The target is the bacterial sulfur reduction protein DsrE: MAHRKLGLLLSTAPSHPSVETVIQLAHAALRCGVVVYLYLIDEGVKMATDSRYLSLIDAGAKLSVCAYGCQQRGISTAMVDSRISLSGLVVLSGIIDGCDRFLAFT

The starting binder is an antibody Fv: VH: EVTLKESGPALVKPTQTLTLTCTFSGFSEPTSGISIGWIRQPPGKALEWLANIYAYNIEYYNPSLKNRLTISKDTSKNQVVLTMTNMDPVDTATYYCARTYSATFDVWGQGTMVTVSS VL: DIQMTQSPSSLSASVGDRVTITCLASEDIDKDLAWYQQKPGKAPKLLIYAADKLQSGVPSRFSGSGSGTDYTLTISSLQPEDFATYYCQQTYPRPRTFGGGTKVEIK

The predicted pose of the binder on its target:
Amino acid sequence: MAHRKLGLLLSTAPSHPSVETVIQLAHAALRCGVVVYLYLIDEGVKMATDSRYLSLIDAGAKLSVCAYGCQQRGISTAMVDSRISLSGLVVLSGIIDGCDRFLAFT
Amino acid sequence: EVTLKESGPALVKPTQTLTLTCTFSGFSEPTSGISIGWIRQPPGKALEWLANIYAYNIEYYNPSLKNRLTISKDTSKNQVVLTMTNMDPVDTATYYCARTYSATFDVWGQGTMVTVSS
Amino acid sequence: DIQMTQSPSSLSASVGDRVTITCLASEDIDKDLAWYQQKPGKAPKLLIYAADKLQSGVPSRFSGSGSGTDYTLTISSLQPEDFATYYCQQTYPRPRTFGGGTKVEIK
């Protein structure tokens, strides 16, 4: 069987309860050998510097952040870890199309 | 200066539980965000990953040893503790802790040799 | 689990030689691979991450390459301090696994 791929979209701010759900789900999937793609959009881009989100890089997740969302919120490219992809909607579309499952947290 | 140091018993009897402590300091990141892994190496043999603990106490275990291992982090003491139950002579090895960064182990402790024998 | 197969298991070389070590993954790991150097009695030292990126402080004679399942560590001109055992490690989001090691000895 080919590698299973899970796509996750997070659009809520760091204080929202869904953040913890997404972080825990991502780690659970990684433990099971699932390839995890996590895309931050809208208020979710504020997670780009959060240690919970950054722990996923250490665990092997593929992380992306909406470049436009960062620009609109004053999050500079220097503030975002270089291992994180600053991306647009084409990348998000690719994650949706390419993953076996996709979940959005709004 | 970033440092990690392993501590624990040098000798353990078969069936006993091994407890190892990794004490770390000098990192610029908050302690809650530091990710630490444990790796062992039997004398003259290859490296074997045991477990990792990531930010917010997210725990990962080697599936072949999963039922024997527990890892935890005490942020107030800058320590990560590994316990391994039911020790056997085949578990004789040098045990290392290491900082996990970019999915690699970029800073290692000096290692502590653990011998399992009667 | 992803199996990592290193070759050769050992080699003998002279100072100044070009040395190549191979690491094969049982599955595509998309360049999620690291190389470590270990001298006797010492902890491993990270050399290369992300298959081809040089860790800070590591001499430029070390280089990594590869994609998919096939990866290579190259030492362009072997120095006396390079006689050691080298390990690859896959860093893909599966349980971490190391290669069996390649011992580089003085000829």
């Amino acid at each position: 069987m080919a590698h299973r791929k899970l796509g996750l979209l997070l659009s809520t701010a760091p204080s929202h309860p869904s953040v913890e759900t997404v972080i825990q789900l991502a780690h659970a999937a990684l433990r099971c050998g699932v390839v995890v793609y996590l895309y931050l959009i809208d208020e979710g881009v504020k997670m780009a510097t959060d240690s919970r989100y950054l722990s996923l890089i250490d665990a092997g997740a593929k992380l992306s952040v909406c470049a436009y969302g960062c620009q609109q919120r004053g999050i500079s490219t220097a503030m975002v870890d270089s291992r994180i992809s600053l991306s647009g909607l084409v990348v998000l579309s690719g994650i949706i199309d390419g993953c076996d499952r996709f979940l959005a947290f709004t | 200066e970033v440092t990690l140091k392993e501590s624990g018993p040098a000798l353990v009897k078969p069936t006993q539980t091994l407890t190892l402590t990794c004490t770390f300091s000098g990192f610029s990141e908050p302690t809650s965000g530091i990710s630490i892994g444990w790796i062992r190496q039997p004398p003259g043999k290859a490296l074997e990953w045991l477990a990792n603990i990531y930010a917010y106490n997210i725990e990962y275990y080697n599936p072949s040893l999963k039922n024997r291992l527990t890892i935890s982090k005490d942020t107030s003491k800058n320590q990560v503790v590994l316990t391994m139950t039911n020790m056997d002579p085949v578990d004789t090895a040098t045990y290392y802790c290491a900082r996990t960064y970019s999915a690699t182990f970029d800073v290692w402790g000096q290692g502590t040799m653990v011998t399992v024998s009667s | 689990d992803i199996q990592m197969t290193q070759s050769p298991s050992s080699l003998s070389a002279s100072v100044g030689d070009r040395v190549t070590i191979t690491c094969l993954a049982s599955e595509d790991i998309d360049k999620d691979l690291a190389w470590y150097q270990q001298k006797p009695g010492k902890a491993p030292k990270l050399l290369i991450y992300a298959a081809d990126k040089l860790q800070s402080g590591v001499p430029s004679r070390f280089s990594g390459s590869g994609s998919g399942t096939d990866y290579t560590l190259t030492i362009s001109s072997l120095q006396p301090e390079d006689f050691a055992t080298y390990y690859c490690q896959q860093t893909y989001p599966r349980p971490r696994t190391f290669g069996g090691g390649t011992k580089v000895e003085i000829k």

The site centres on two helical stretches of DsrE, one carrying H27, L30 and R31 and the other running from S51 to A59. The heavy chain meets both and also reaches target R83, while the light chain covers target H3, V35 and K62.

Numbering is sequential along each chain and follows no antibody scheme. Each candidate is built on, and compared with, the best design so far, called the baseline. All structures and all effects on binding are computed, not measured.

## Candidate 1: heavy 54, light 32 and 94

Heavy Y54I + light D32K + light R94Q is predicted to be deleterious. In the baseline, heavy Y54 rests against target D58 and A59, light D32 forms a salt bridge with target K62, and light R94 only grazes the surface. The variant has no reliable pose. Placing a lysine opposite target K62 may cause repulsion, but the three effects cannot be separated.

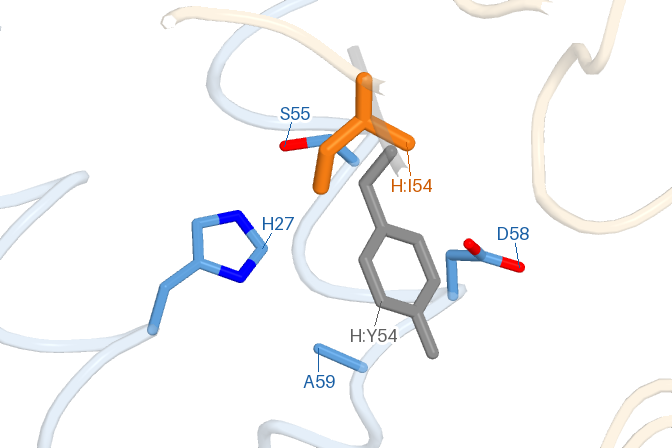
Heavy Y54I beside target D58 and A59, with the old side chain gray, the new one orange and target residues blue. Dashes in these pictures mark polar contacts in a single prediction; the discussion ignores those that don't recur across predictions.

## Candidate 2: heavy 31, 33 and 58

Heavy T31P + G33L + I58Y ranks higher and becomes the baseline. Heavy position 31 makes no lasting contact before or after, the new leucine brushes target S51 and D58, and the tyrosine takes over the isoleucine's place against target H27. An aromatic ring may suit that histidine, and proline may stiffen CDR-H1. Some contacts elsewhere are lost, however, and no single substitution can be credited.

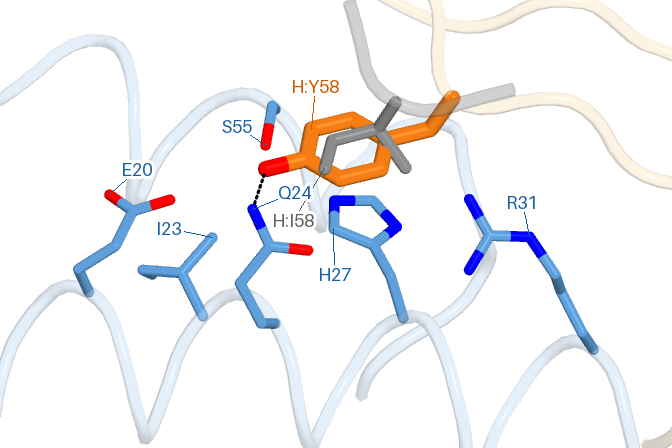
Heavy I58Y with target E20, I23, Q24 and H27.

## Candidate 3: heavy 55

Heavy A55Y is inferior by the score. This CDR-H2 alanine sits against target S55. Tyrosine keeps that contact, reaches target L54 and hydrogen bonds to its backbone, so the contacts do not explain the decline. Perhaps a large ring is costly to fit so near the helix.

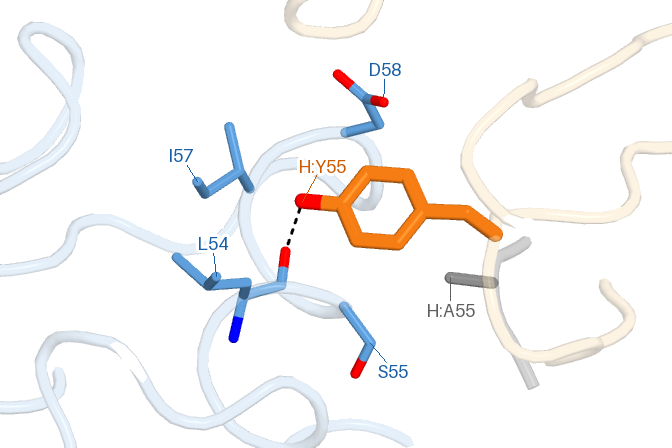
Heavy A55Y next to target L54 and S55.

## Candidate 4: light 27

Light E27Y is predicted to be neutral and is not kept. The CDR-L1 glutamate touches target H3 and hydrogen bonds to it. Tyrosine gives up the bond but lies against both target M1 and H3, apparently an even trade.

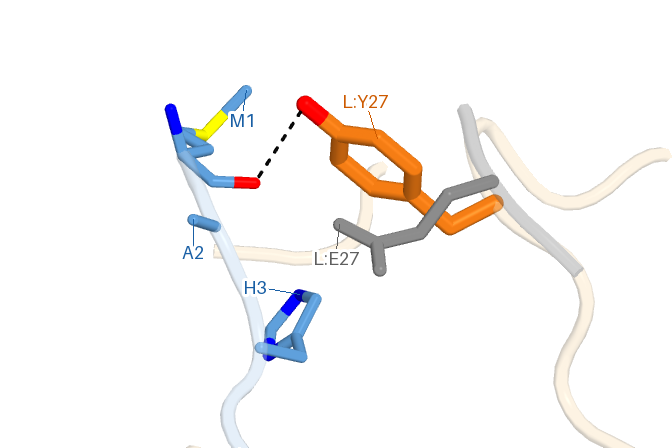
Light E27Y near target M1, A2 and H3.

## Candidate 5: heavy 103

With heavy A103F, the design is expected to be a much weaker binder. The CDR-H3 alanine shares a backbone-to-backbone hydrogen bond with target D58, so the chains pass close together here. The variant cannot be placed with confidence, possibly because the ring crowds that approach.

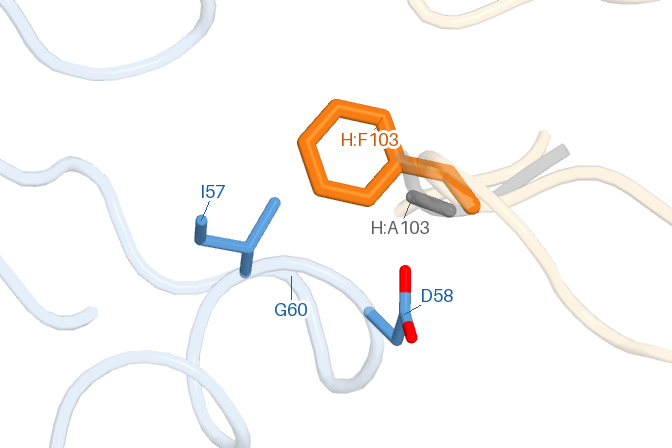
Heavy A103F with target I57, D58 and G60.

## Candidate 6: heavy 101 and 102, light 30

Heavy Y101T + heavy S102T + light D30N ranks far lower. Heavy Y101 normally leans on target R83, while heavy S102 hydrogen bonds to that arginine and, through its backbone, to target D58. Light D30 just skims target Y37. Adjacent branched threonines might distort CDR-H3, but without a dependable pose the cause stays open.

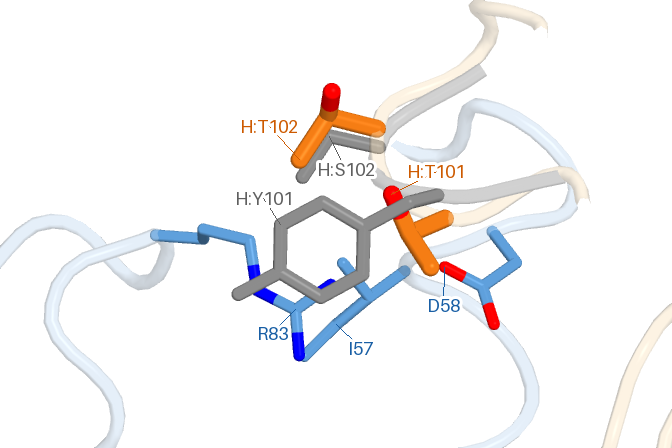
Heavy Y101T + S102T laid onto the baseline pose, near target D58 and R83.

## Candidate 7: heavy 60

Heavy Y60R is predicted to be strongly deleterious. This CDR-H2 tyrosine hydrogen bonds to the side chain and backbone of target H27 and nestles against target L30, R31 and A59. The arginine variant yields no trustworthy complex. It probably suffers both from losing the ring and from bringing a positive charge beside target R31.

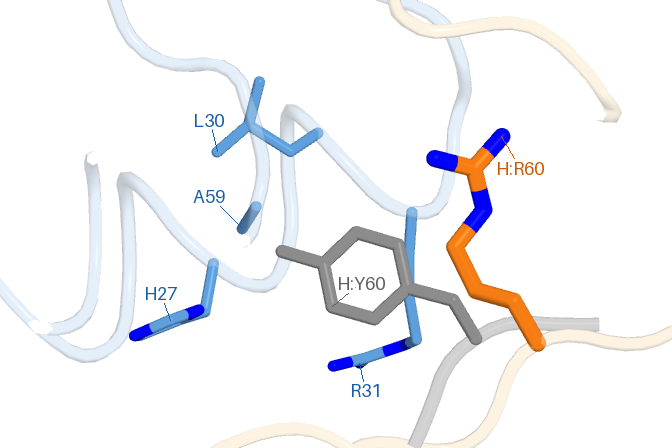
Heavy Y60R among target H27, L30, R31 and A59.

## Candidate 8: heavy 103, light 32 and 92

Heavy A103G + light D32T + light Y92R is far inferior by the score, and its pose is uncertain. Threonine cannot make the salt bridge to target K62, and arginine puts a like charge where light Y92 lay against target V35 and K62. Glycine may also loosen the backbone that bonds to target D58. Any of these could contribute.

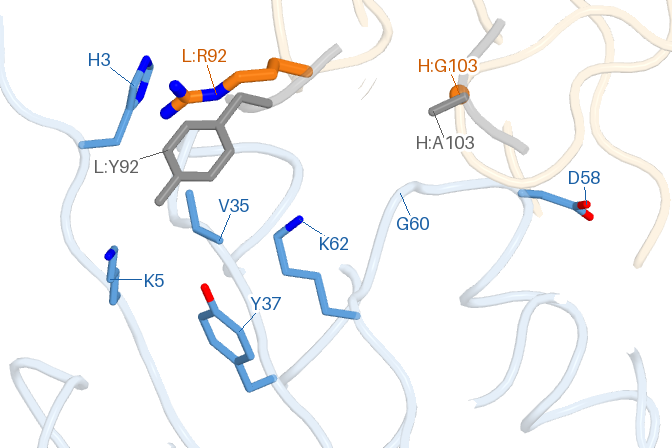
Light Y92R + heavy A103G with target V35, D58 and K62.

## Candidate 9: heavy 102

A much weaker binder is expected from heavy S102D. The serine hydrogen bonds to target R83, which looks like a good partner for aspartate, yet no reliable pose emerges. The serine's backbone also bonds to target D58, so repulsion between neighbouring acids is one possible reason.

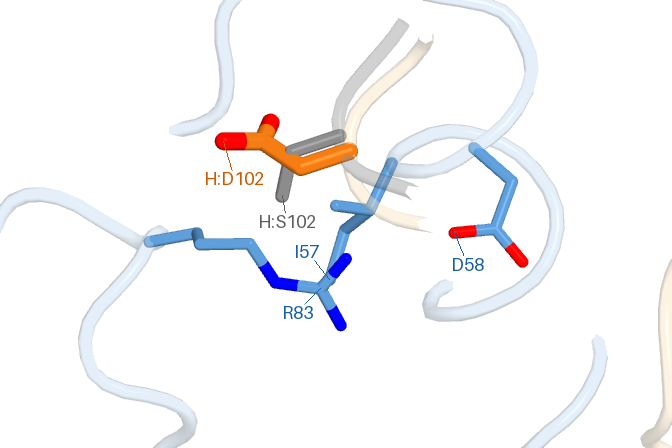
Heavy S102D near target D58 and R83.

## Candidate 10: heavy 102, light 32 and 92

Heavy S102G + light D32G + light Y92E ranks far below the baseline. Together they remove the hydroxyl that meets target R83, the acid paired with target K62 and the ring covering target V35. The model cannot settle on a complex, and the new glutamate evidently does not make up for the combined losses.

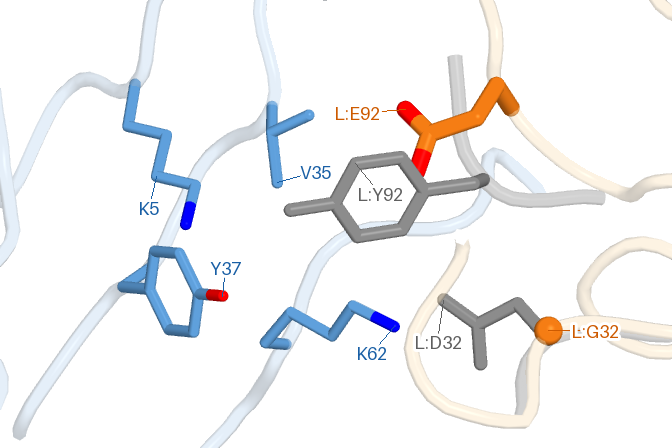
Light D32G + Y92E laid onto the baseline pose, beside target V35 and K62.

## Candidate 11: light 93

Light P93V is predicted to be strongly beneficial and is carried forward. The CDR-L3 proline touches target H3, and valine extends that contact to target G33. Across the interface, heavy L33 and A55 both gain contact with target L54, although heavy S102 loses its bond to target R83. These distant shifts suggest that replacing the rigid proline lets the whole Fv seat differently.

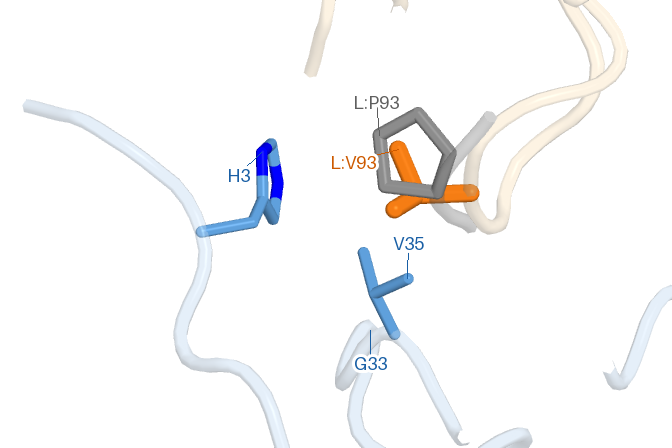
Light P93V with target H3, G33 and V35.

## Candidate 12: light 94

Light R94F is superior by the score and joins the baseline. The arginine's hydrogen bond to the backbone of target A59 gives way to a ring lying on target L30 and A59, a nonpolar patch that plausibly prefers a hydrophobic partner. Meanwhile, heavy Y60 loses touch with target A59, and heavy S102 regains its bond to target R83.

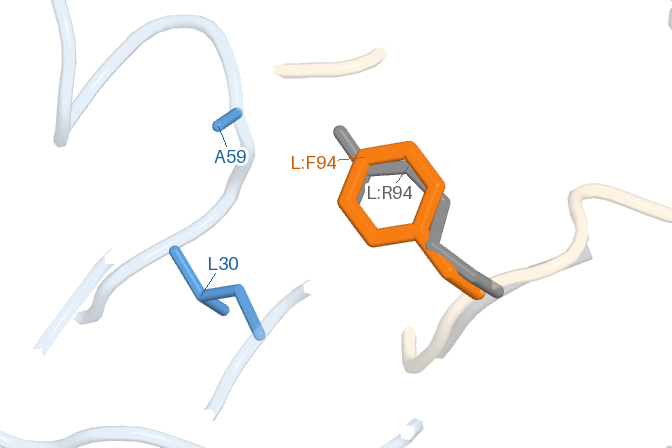
Light R94F beside target L30 and A59.

## Candidate 13: heavy 101

Heavy Y101G ranks about level with the baseline, so tyrosine stays. Glycine hardly reaches target R83, where the ring used to rest, and heavy S102 loses its hydrogen bonds to target D58 and R83. The contacts do not explain why these losses are tolerated.

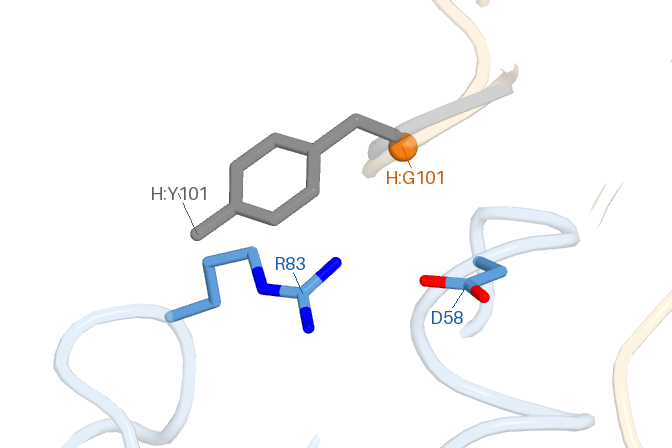
Heavy Y101G with target D58 and R83.

## Candidate 14: heavy 55, 101 and 103

Heavy A55H + Y101R + A103Y is expected to be a far weaker binder. The histidine trades contact with target L54 for a hydrogen bond to target D58, the arginine brings a like charge near target R83, and the tyrosine keeps the backbone bond while touching target G60. Light D30 gains a salt bridge to target K62, but heavy L33 and S35 lose packing against the helix. Repulsion and added bulk may together outweigh the new contacts.

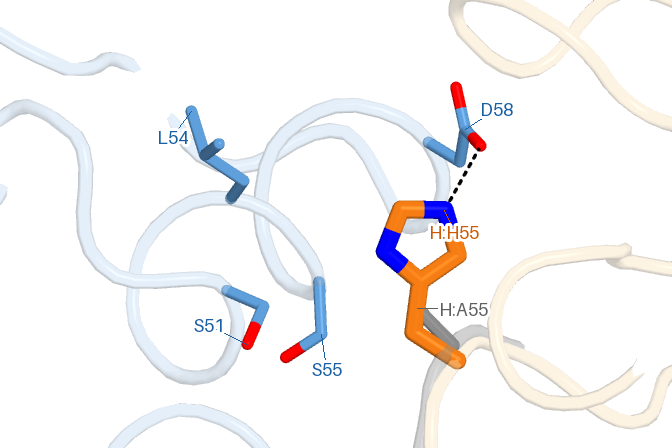
Heavy A55H near target L54, S55 and D58.

## Candidate 15: heavy 60

Heavy Y60V ranks lower. Valine retains contact with target R31 but loses the tyrosine's hydrogen bonds to target H27 and its packing against target H27 and L30. A short hydrophobic side chain seems unable to span this stretch of helix.

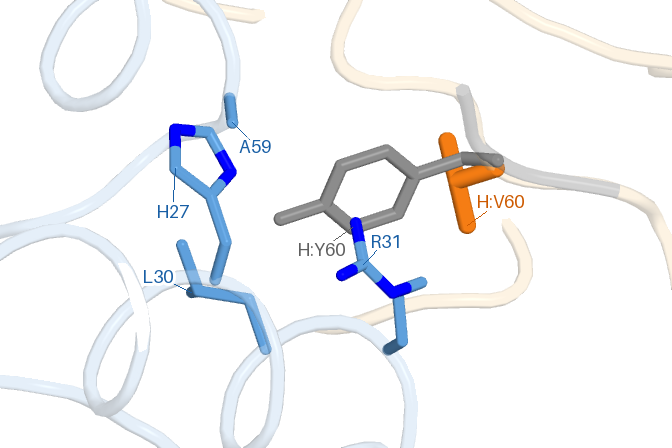
Heavy Y60V with target H27, L30 and R31.

## Candidate 16: heavy 103

Heavy A103P is predicted to be neutral, leaving the baseline unchanged. Proline has no backbone NH, and the bond to target D58 is replaced by contact with target G60. Heavy S102 now rests against target R83 without bonding to it. Set beside heavy A103F, this suggests that compact size matters more here than the hydrogen bond.

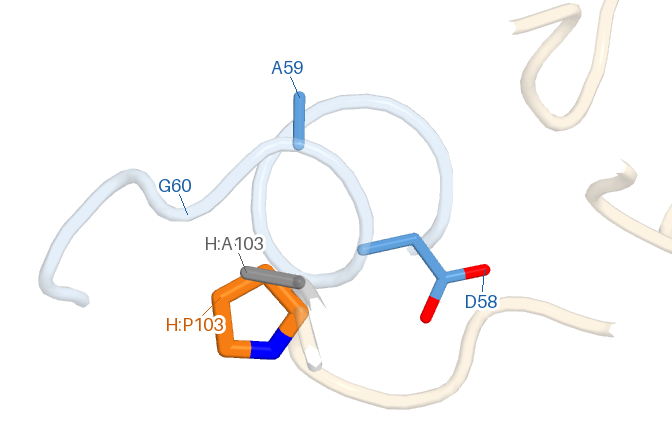
Heavy A103P beside target D58, A59 and G60.

## The design and its interface

The best design is candidate 12, which carries heavy T31P + G33L + I58Y and light P93V + R94F. It ranks far above the start, and its interface is predicted with confidence.

Its sequence is: VH: EVTLKESGPALVKPTQTLTLTCTFSGFSEPPSLISIGWIRQPPGKALEWLANIYAYNYEYYNPSLKNRLTISKDTSKNQVVLTMTNMDPVDTATYYCARTYSATFDVWGQGTMVTVSS VL: DIQMTQSPSSLSASVGDRVTITCLASEDIDKDLAWYQQKPGKAPKLLIYAADKLQSGVPSRFSGSGSGTDYTLTISSLQPEDFATYYCQQTYVFPRTFGGGTKVEIK

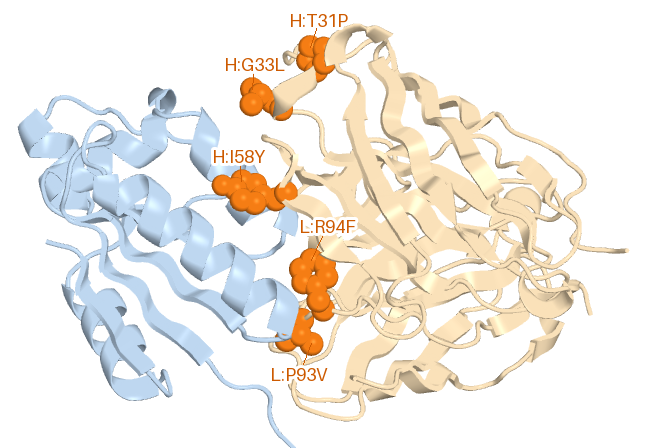
The final complex, with the target pale blue, the binder pale orange and side chains that differ from the start as orange spheres.

Along the helix bearing target H27, the predictions favor aromatic side chains that can also hydrogen bond. Tyrosine at heavy 60 outranks both valine and arginine. In the final model, heavy Y58 bonds to target E20 and Q24, and heavy L33 lies against target S51 and L54 on the other helix, though neither substitution was tested alone.

In the light chain, the clearest preferences are hydrophobic: valine at 93 against target H3 and G33, and phenylalanine at 94 over target L30 and A59. An acid at light 32 facing target K62 and rings at light 92 and heavy 54 also look worth keeping, although that evidence comes only from combined substitutions. Light 27 and heavy 101 each tolerate a very different residue.

Around target S55 and D58, the predictions favor compact residues: alanine at heavy 55, serine at heavy 102, and alanine or proline at heavy 103. They disfavor large rings at heavy 55 and 103, aspartate at heavy 102, and a positive charge beside target R31 or, less certainly, target K62 and R83.